The binder covers a stretch of strands and loops on a DUF4280 domain-containing protein from Paenibacillus, a surface mixing aromatic, aliphatic and polar side chains. Structures and binding outcomes alike are computational estimates, and none has been measured.

Target sequence: MKATYVVRGTPIRCSCGSAPDVLNLPSSHGVTVKEQPLLNITDCTVGKNIISFGSCNNPNNPGAKEEITTTSWFFFTSTTEIDKAANGMLPCQPVFEPGTRWMQDKEDVLVGGEPVLTEKATLVCKWGGIILMDKKG

Starting binder, a 77-residue minibinder: NSNAEMIRAMSIRMLRRVIRLLQMAIAGYDRMIDALDPDDPDDKRMRIILEEMRRLVQLDLEYLQGVLAEKEAGAGQ

This is the structural model for those sequences.
């Protein structure tokens, strides 16, 4: 049986991200496997459990493009559009709606009073990125 | 039109001063561009801005150099 529960330090990735990250858990829920704390489906707080995936390449991110207007000293003005998402210039700053939880199949095992986080869980960032466990078989 | 009138009313001495200042600004943009890290995302953005600023100031410089050349040709008679 290969039911895999997620522990602190499990690699995660975003479909729009330039780099993977790891799941953080500053305070254990009090349940461990091989001395590694387990996470639950509520462990999706930006700045606490999930930090950043480097840069974001999603063209639908509101920061994906920037217009810059430049003027010379006397005569000339230019407007330039910068495609920040396409060029690796847009930092990943994930956002989740309040009350967001990891989405997975029903799980009866509880950690900290909430269903335990499993390797099949997914999460969707407000900007359109899909966040998943970055497991190697 | 009013910047064009102002520049054409300048003395040769004043035009040379402003041309020197524009040349110093362009050299400054070149130094700032050369100092950027090409792999840093913020510096990639800054490079685009600085290159565009430089390009526009170069166009101003070319305009003023043309006006200076006209005034110098008239003064040499």
């Amino acid at each position: 049986m290969k039911a895999t529960y997620v522990v602190r330090g499990t690699p995660i990735r975003c479909s729009c991200g330039s780099a993977p990250d790891v799941l953080n858990l500053p305070s254990s829920h009090g349940v461990t496997v091989k001395e590694q704390p387990l996470l639950n489906i509520t462990d999706c707080t930006v700045g606490k459990n999930i930090i950043s995936f480097g840069s974001c390449n999603n063209p639908n991110n509101p920061g994906a493009k920037e217009e810059i207007t430049t003027t010379s000293w006397f005569f000339f003005t230019s407007t330039t559009e910068i495609d920040k998402a396409a060029n690796g210039m847009l930092p990943c700053q994930p956002v989740f709606e309040p009350g967001t939880r990891w989405m997975q199949d029903k799980e009866d095992v509880l950690v900290g009073g909430e269903p335990v986080l499993t390797e099949k869980a997914t999460l969707v960032c407000k900007w359109g990125g899909i966040i998943l466990m970055d497991k190697k078989g | 039109n009013s910047n064009a009138e102002m520049i054409r009313a300048m003395s040769i001495r004043m035009l040379r001063r402003v041309i020197r200042l524009l040349q110093m600004a362009i050299a400054g943009y070149d130094r700032m561009i050369d100092a950027l890290d090409p792999d840093d995302p913020d510096d990639k953005r800054m490079r685009i801005i600085l290159e565009e600023m430089r390009r526009l100031v170069q166009l101003d410089l070319e305009y003023l150099q043309g006006v200076l050349a006209e005034k110098e040709a008239g003064a040499g008679q």

The binder's first two helices meet the target's W73, F74 and F75, while helix 3 runs from that loop to the target's M89. Each candidate is built on and compared with the template, the best design so far. Replaced residues are always the binder's, and the residues they touch are the target's.

## Candidate 1

Helix 3 takes R to F at position 45, I to V at 48, V to H at 57 and L to Y at 64. R45 forms a salt bridge with E66, I48 packs against I82 and M89, V57 grazes S72 and W73, and L64 touches F74.

The predicted grip tightens, and this becomes the template. F45 spreads across E66, I68, I82, K84 and M89, and H57 hydrogen-bonds to W73. V48 and Y64 keep the old partners. Covering a largely nonpolar patch may outweigh the lost salt bridge, but no replacement can be credited alone.

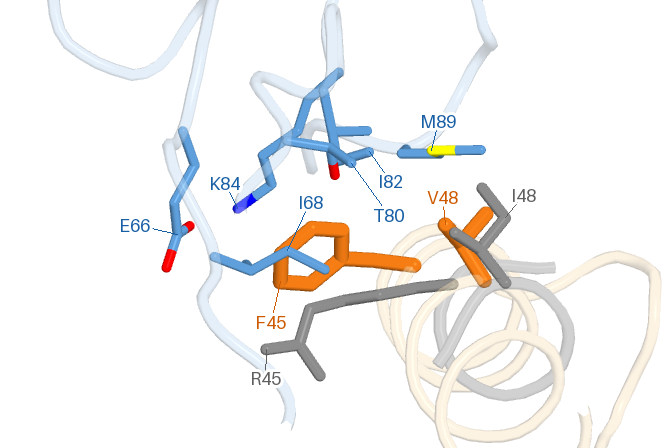
R to F at 45 and I to V at 48 near target E66, I68, I82, K84 and M89, with old side chains gray, new ones orange and target residues blue. Dashes in these pictures mark polar contacts in a single prediction; only those that persist from model to model count as bonds in the text.

## Candidate 2

The replacements are R to K at position 8, P to D at 41, L to E at 59 and D to F at 60. R8 has no steady partner, P41 touches S55, M89 and P91, and L59 touches F76. D60 hydrogen-bonds to S72 and the backbone of W73, F74 and F75.

With these in place, predicted binding is far worse, and no reliable pose emerges. Losing D60's bonds is a plausible cause, as is adding charge at nonpolar contacts.

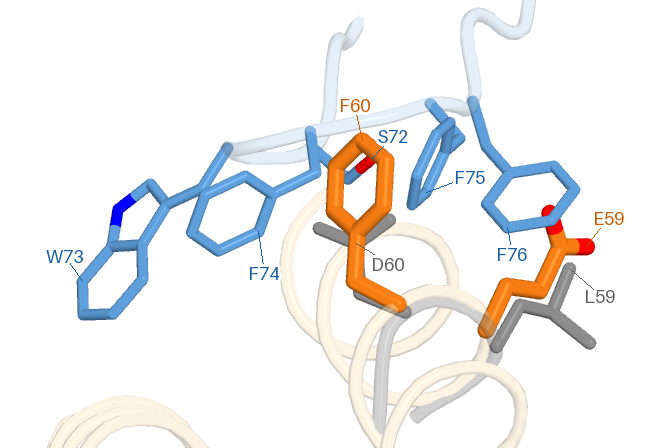
D to F at 60 and L to E at 59, overlaid on the template's pose beside target S72 to F76.

## Candidate 3

Helix 2 takes A to W at position 25, where alanine rests against W73.

The model suggests lower affinity. W25 still touches only W73, and binder E52 loses T70. The extra bulk may disturb a close fit.

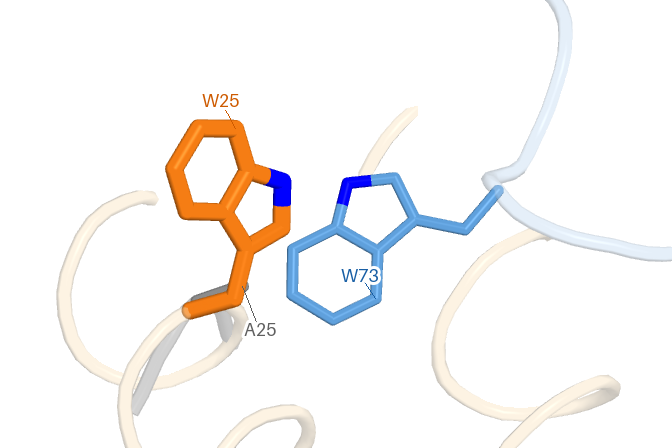
A to W at 25 beside target W73.

## Candidate 4

D to S at position 60 shortens the side chain bonded to the loop from S72 to F75.

The computed grip loosens greatly, leaving no dependable pose. Serine is polar, but probably cannot accept several hydrogen bonds at once as a carboxylate does.

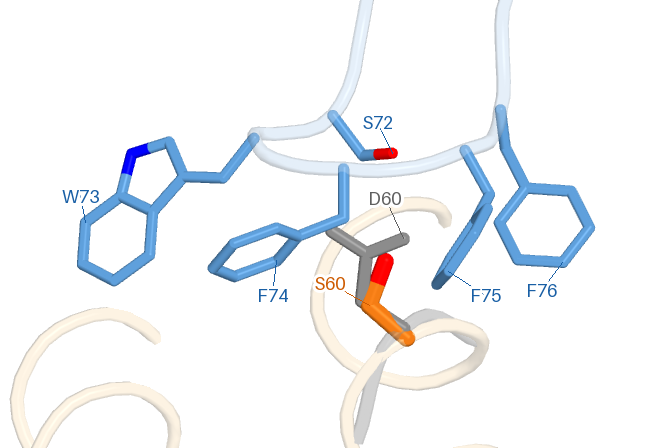
D to S at 60, overlaid on the template's pose beside target S72 to F76.

## Candidate 5

This candidate has F to R at position 45, R to D at 55, H to T at 57 and Y to F at 63. F45 covers the patch around I82, R55 brushes S78, H57 bonds to W73, and Y63 touches F75.

Binding is expected to be much worse. R45 regains the E66 salt bridge but gives up the packing, a likely contributor. D55 has no steady partner, T57 only skims the loop, and F63 keeps F75.

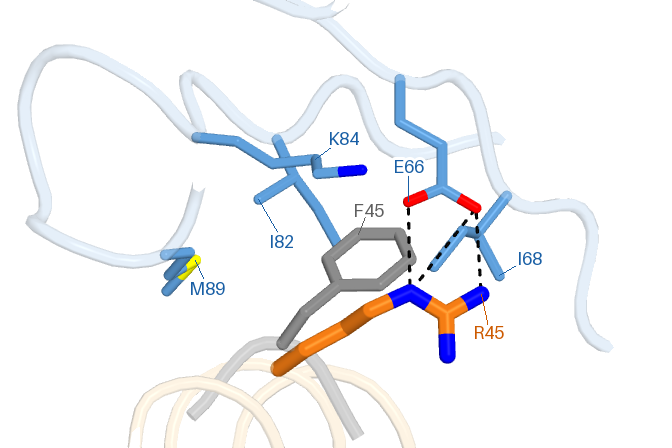
F to R at 45 among target E66, I68, I82, K84 and M89.

## Candidate 6

I to K at position 49 replaces a helix 3 residue in light contact with I68 and T70.

The model puts affinity far lower and cannot place the binder confidently. Such light contacts explain little, though a charge may be costly beside nonpolar I68.

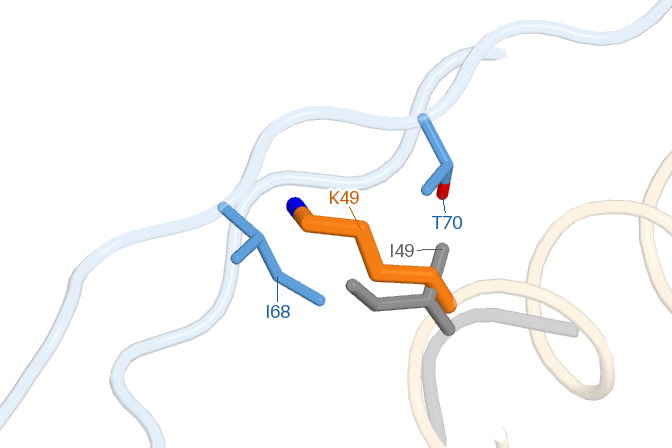
I to K at 49, overlaid on the template's pose near target I68 and T70.

## Candidate 7

The binder takes I to V at position 7, V to E at 48, L to F at 59 and Y to F at 64. I7 touches F75, V48 touches I82 and M89, L59 touches F76, and Y64 touches F74.

The predicted grip is about unchanged, and the template stays. Each new residue keeps the same partners. E48 may pack through its carbon stem while its charge reaches solvent.

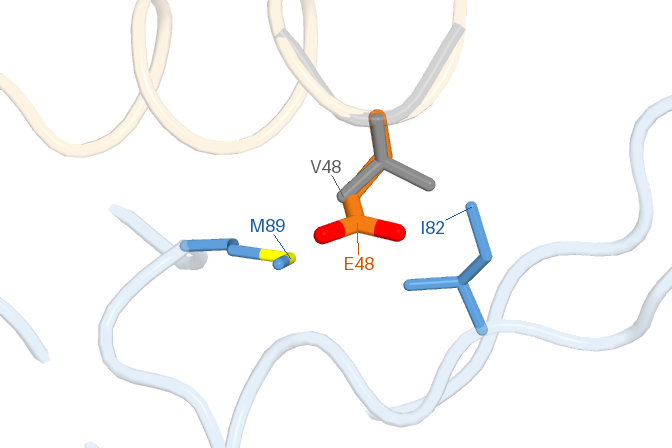
V to E at 48 beside target I82 and M89.

## Candidate 8

The replacements are L to I at position 21, P to L at 41, F to N at 45 and Y to W at 64. L21 grazes W73, P41 and F45 flank M89, and Y64 lies against F74.

Together they give far worse predicted binding. I21 packs against W73, L41 keeps proline's partners, and W64 adds F75. N45 bonds to the M89 backbone but abandons the rest of its patch, which may be the main cost.

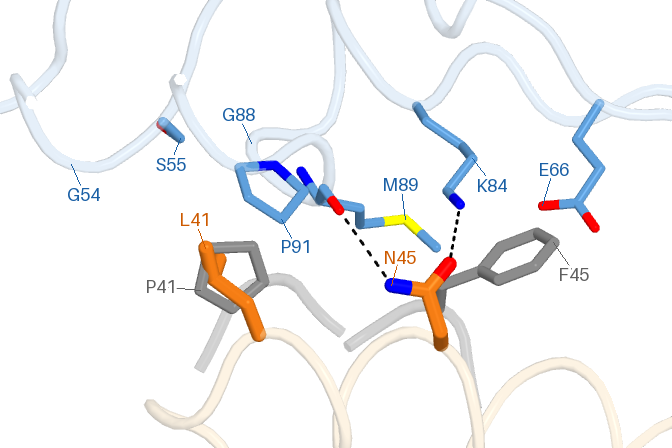
P to L at 41 and F to N at 45 near target S55, E66, K84, M89 and P91.

## Candidate 9

Y to V at position 64 removes a ring that leans on F74 from late in helix 3.

The model suggests higher affinity, making this the template. V64 has no steady target contact, but binder N3, M6 and I7 now pack against F74, while binder L22 loses it. The smaller side chain probably lets helix 1 close around that ring.

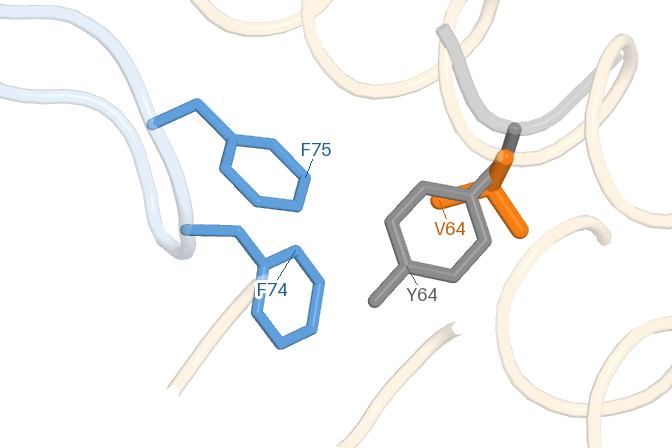
Y to V at 64 near target F74 and F75.

## Candidate 10

This candidate has L to V at position 21, A to Y at 25, D to F at 42 and F to Y at 45. L21 and A25 touch W73, D42 touches P91, and F45 fills the patch around I82.

The modelled grip loosens. Y45 keeps its packing and adds a hydrogen bond to E66, while F42 only brushes M89 and P91. V21 and Y25 touch W73, but binder H57 no longer packs there. Bulk at 25 is again a suspect.

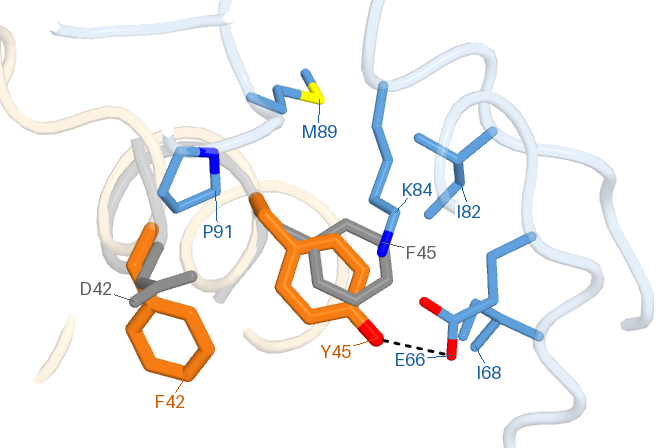
F to Y at 45 and D to F at 42 near target E66, I82, M89 and P91.

## Candidate 11

Helix 3 takes P to H at position 41, E to Y at 52, H to N at 57 and Y to S at 63. P41 touches S55, M89 and P91, E52 bonds to S78, H57 bonds to the W73 backbone, and Y63 touches F75.

With these, the binder is expected to bind far worse. H41 gains a hydrogen bond to S55 and Y52 keeps the one to S78, but N57 barely reaches the loop and S63 leaves F75. Uncovering that ring may contribute.

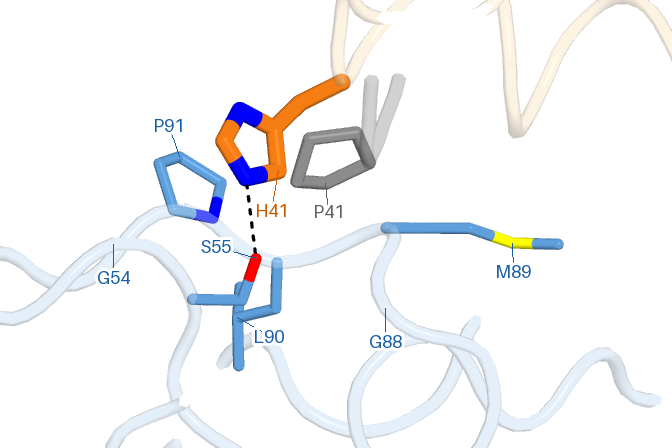
P to H at 41 near target S55, M89, L90 and P91.

## Candidate 12

H to T at position 57 replaces a ring that packs against S72 and W73 and bonds to the latter's backbone.

The model leaves affinity about where it was, and the template stays. T57 only grazes S72, while binder L22 regains F74. The histidine's contacts appear dispensable, so it probably explains little in candidates 5 and 11.

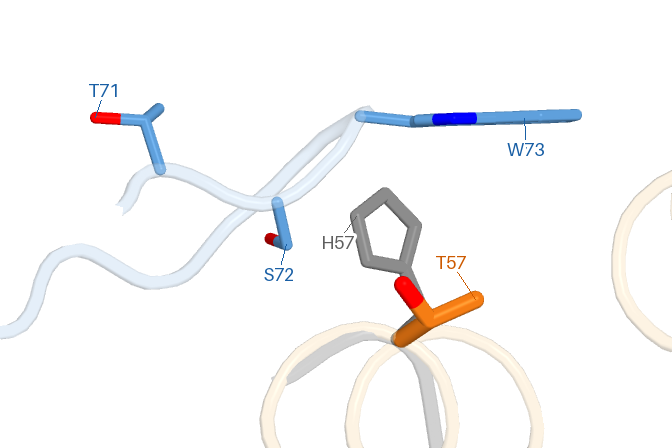
H to T at 57 near target T71, S72 and W73.

## Candidate 13

The replacements are A to W at position 4, L to P at 21, K to L at 44 and E to W at 52. A4 brushes F75, L21 touches W73, K44 skims N87 to M89, and E52 touches T70 and bonds to S78.

The predicted grip loosens sharply, with no trustworthy pose. Proline could break helix 2, though the other replacements may share the cost.

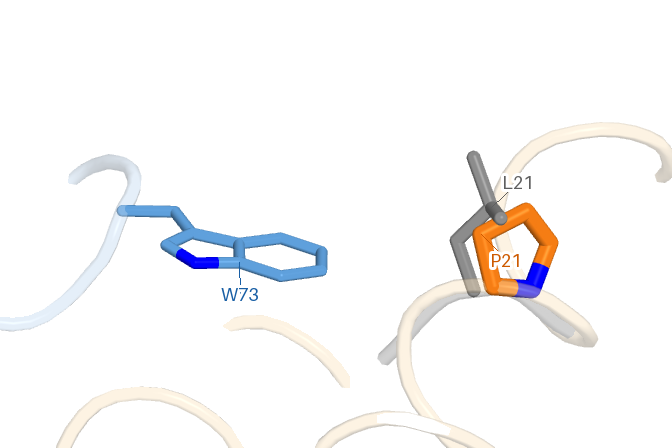
L to P at 21, overlaid on the template's pose beside target W73.

## Candidate 14

The binder takes N to E at position 1, N to S at 3, K to I at 44 and D to V at 60. N1 grazes F75, K44 skims N87 to M89, and both N3 and D60 bond to the aromatic loop's backbone.

Predicted binding is far worse, and the pose is uncertain. Valine's side chain cannot hydrogen-bond, which may be reason enough.

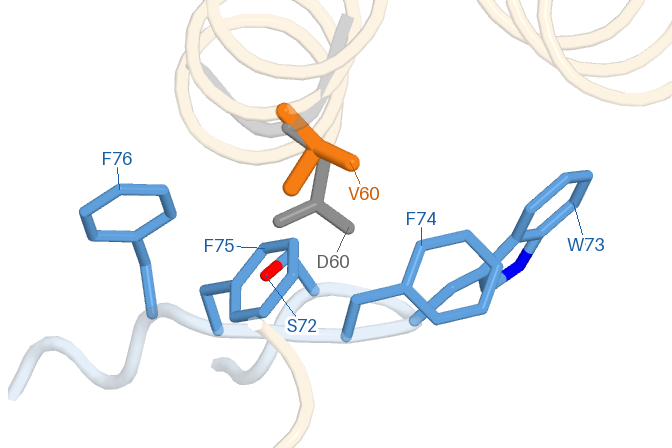
D to V at 60, overlaid on the template's pose beside target S72 to F76.

## Candidate 15

D to I at position 60 puts a branched hydrocarbon where aspartate bonds to the loop and packs against F74.

The model suggests much lower affinity and finds no convincing pose. Although the loop's side chains are greasy, its backbone apparently needs a polar partner.

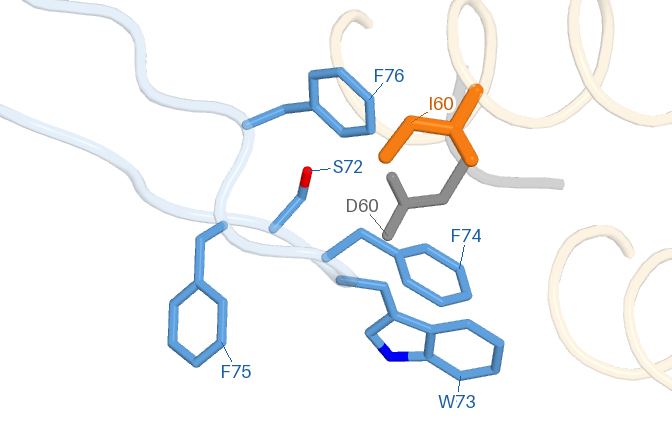
D to I at 60 near target S72 to F76.

## Candidate 16

D to F at position 60, this time alone, swaps the same loop-bonding carboxylate for a ring.

The computed grip weakens greatly, again without a reliable pose. Aromatic packing seems no substitute for the hydrogen bonds, and this replacement could by itself account for candidate 2.

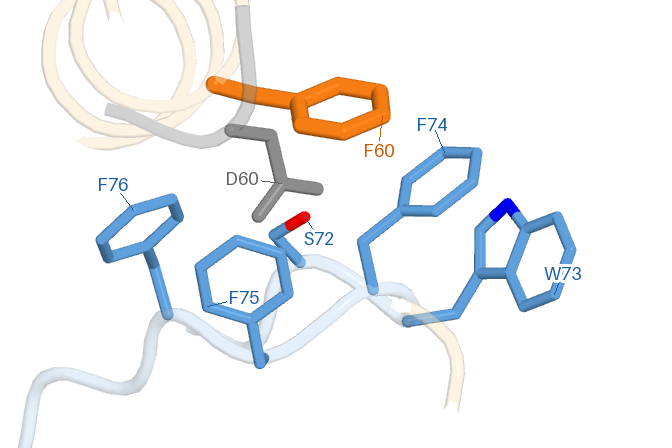
D to F at 60 near target S72 to F76.

## Candidate 17

This candidate has A to V at position 4, K to M at 44, F to Y at 45 and E to D at 52. A4 and K44 lightly touch F75 and N87 to M89 respectively, F45 covers its patch, and E52 meets T70 and S78.

Binding is expected to be far worse. V4 packs against F75, M44 against M89, and D52 bonds to T70 and S78. Y45 bonds to E66 but loses K84 and M89, and binder P41 loses its partners, suggesting that the start of helix 3 shifts away.

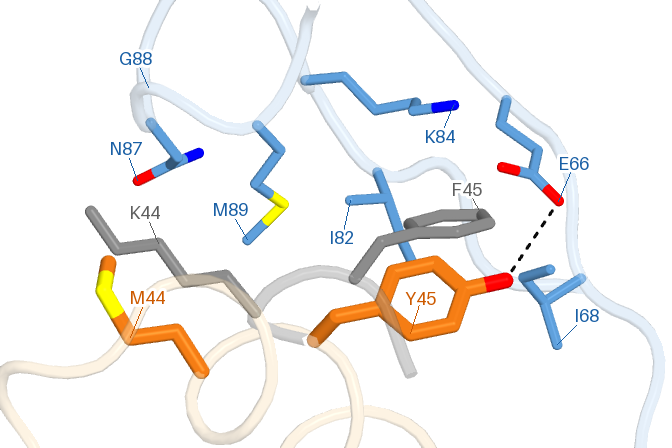
F to Y at 45 and K to M at 44 near target E66, I82, K84 and M89.

## Candidate 18

K to N at position 44 replaces a lysine that only skims N87, G88 and M89.

The model suggests lower affinity. N44 bonds to the G88 backbone and packs against M89, so the contacts do not explain the decline.

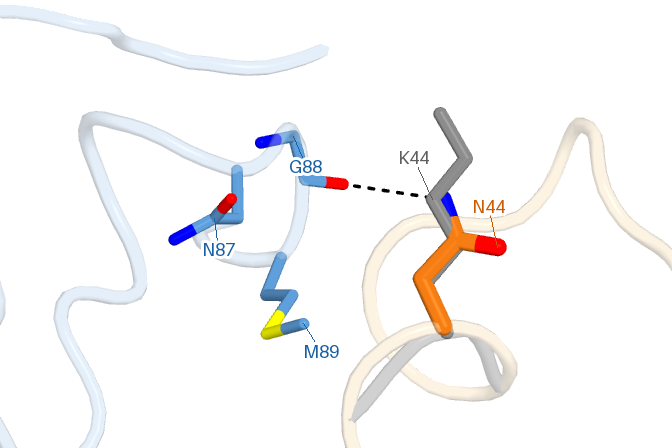
K to N at 44 beside target N87, G88 and M89.

## Candidate 19

R to Y at position 55 replaces an arginine at the fringe of S78.

The predicted grip stays about the same, and the template is retained. Y55 has no steady partner, consistent with a peripheral position.

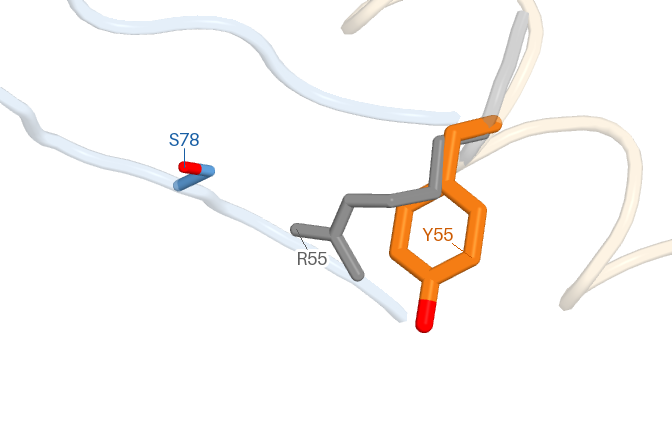
R to Y at 55 near target S78.

## What the predictions favor

Candidate 9 is the best design, with a confidently modelled interface and far better predicted binding than the start. It carries F45, V48, H57 and V64.

Final binder: NSNAEMIRAMSIRMLRRVIRLLQMAIAGYDRMIDALDPDDPDDKFMRVILEEMRRLHQLDLEYVQGVLAEKEAGAGQ

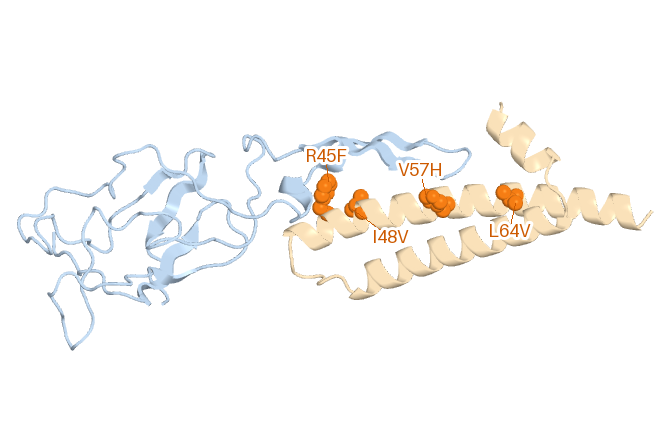
The final complex, with the target pale blue, the binder pale orange and side chains that differ from the start as orange spheres.

The predictions favor aspartate at binder position 60, bonded to the target loop from S72 to F75. Serine, isoleucine and phenylalanine there each cost the pose. Around that anchor, they favor binder N3, M6, I7, V18, L21, L22 and Y63 enclosing the target's W73, F74 and F75, with small side chains at 25 and 64.

Further along helix 3, the best design lays binder L56 across target T70 to S72 and F76 to S78, and bonds binder E52 to target S78. Phenylalanine at 45 appears best suited to the target patch of I68, I82 and M89, although it is never tested alone. Positions 55 and 57 tolerate some change.

The predictions argue against lysine at 49, asparagine at 44, bulk at 25 and probably proline within helix 2. An added hydrogen bond is not in itself a sign of stronger predicted binding.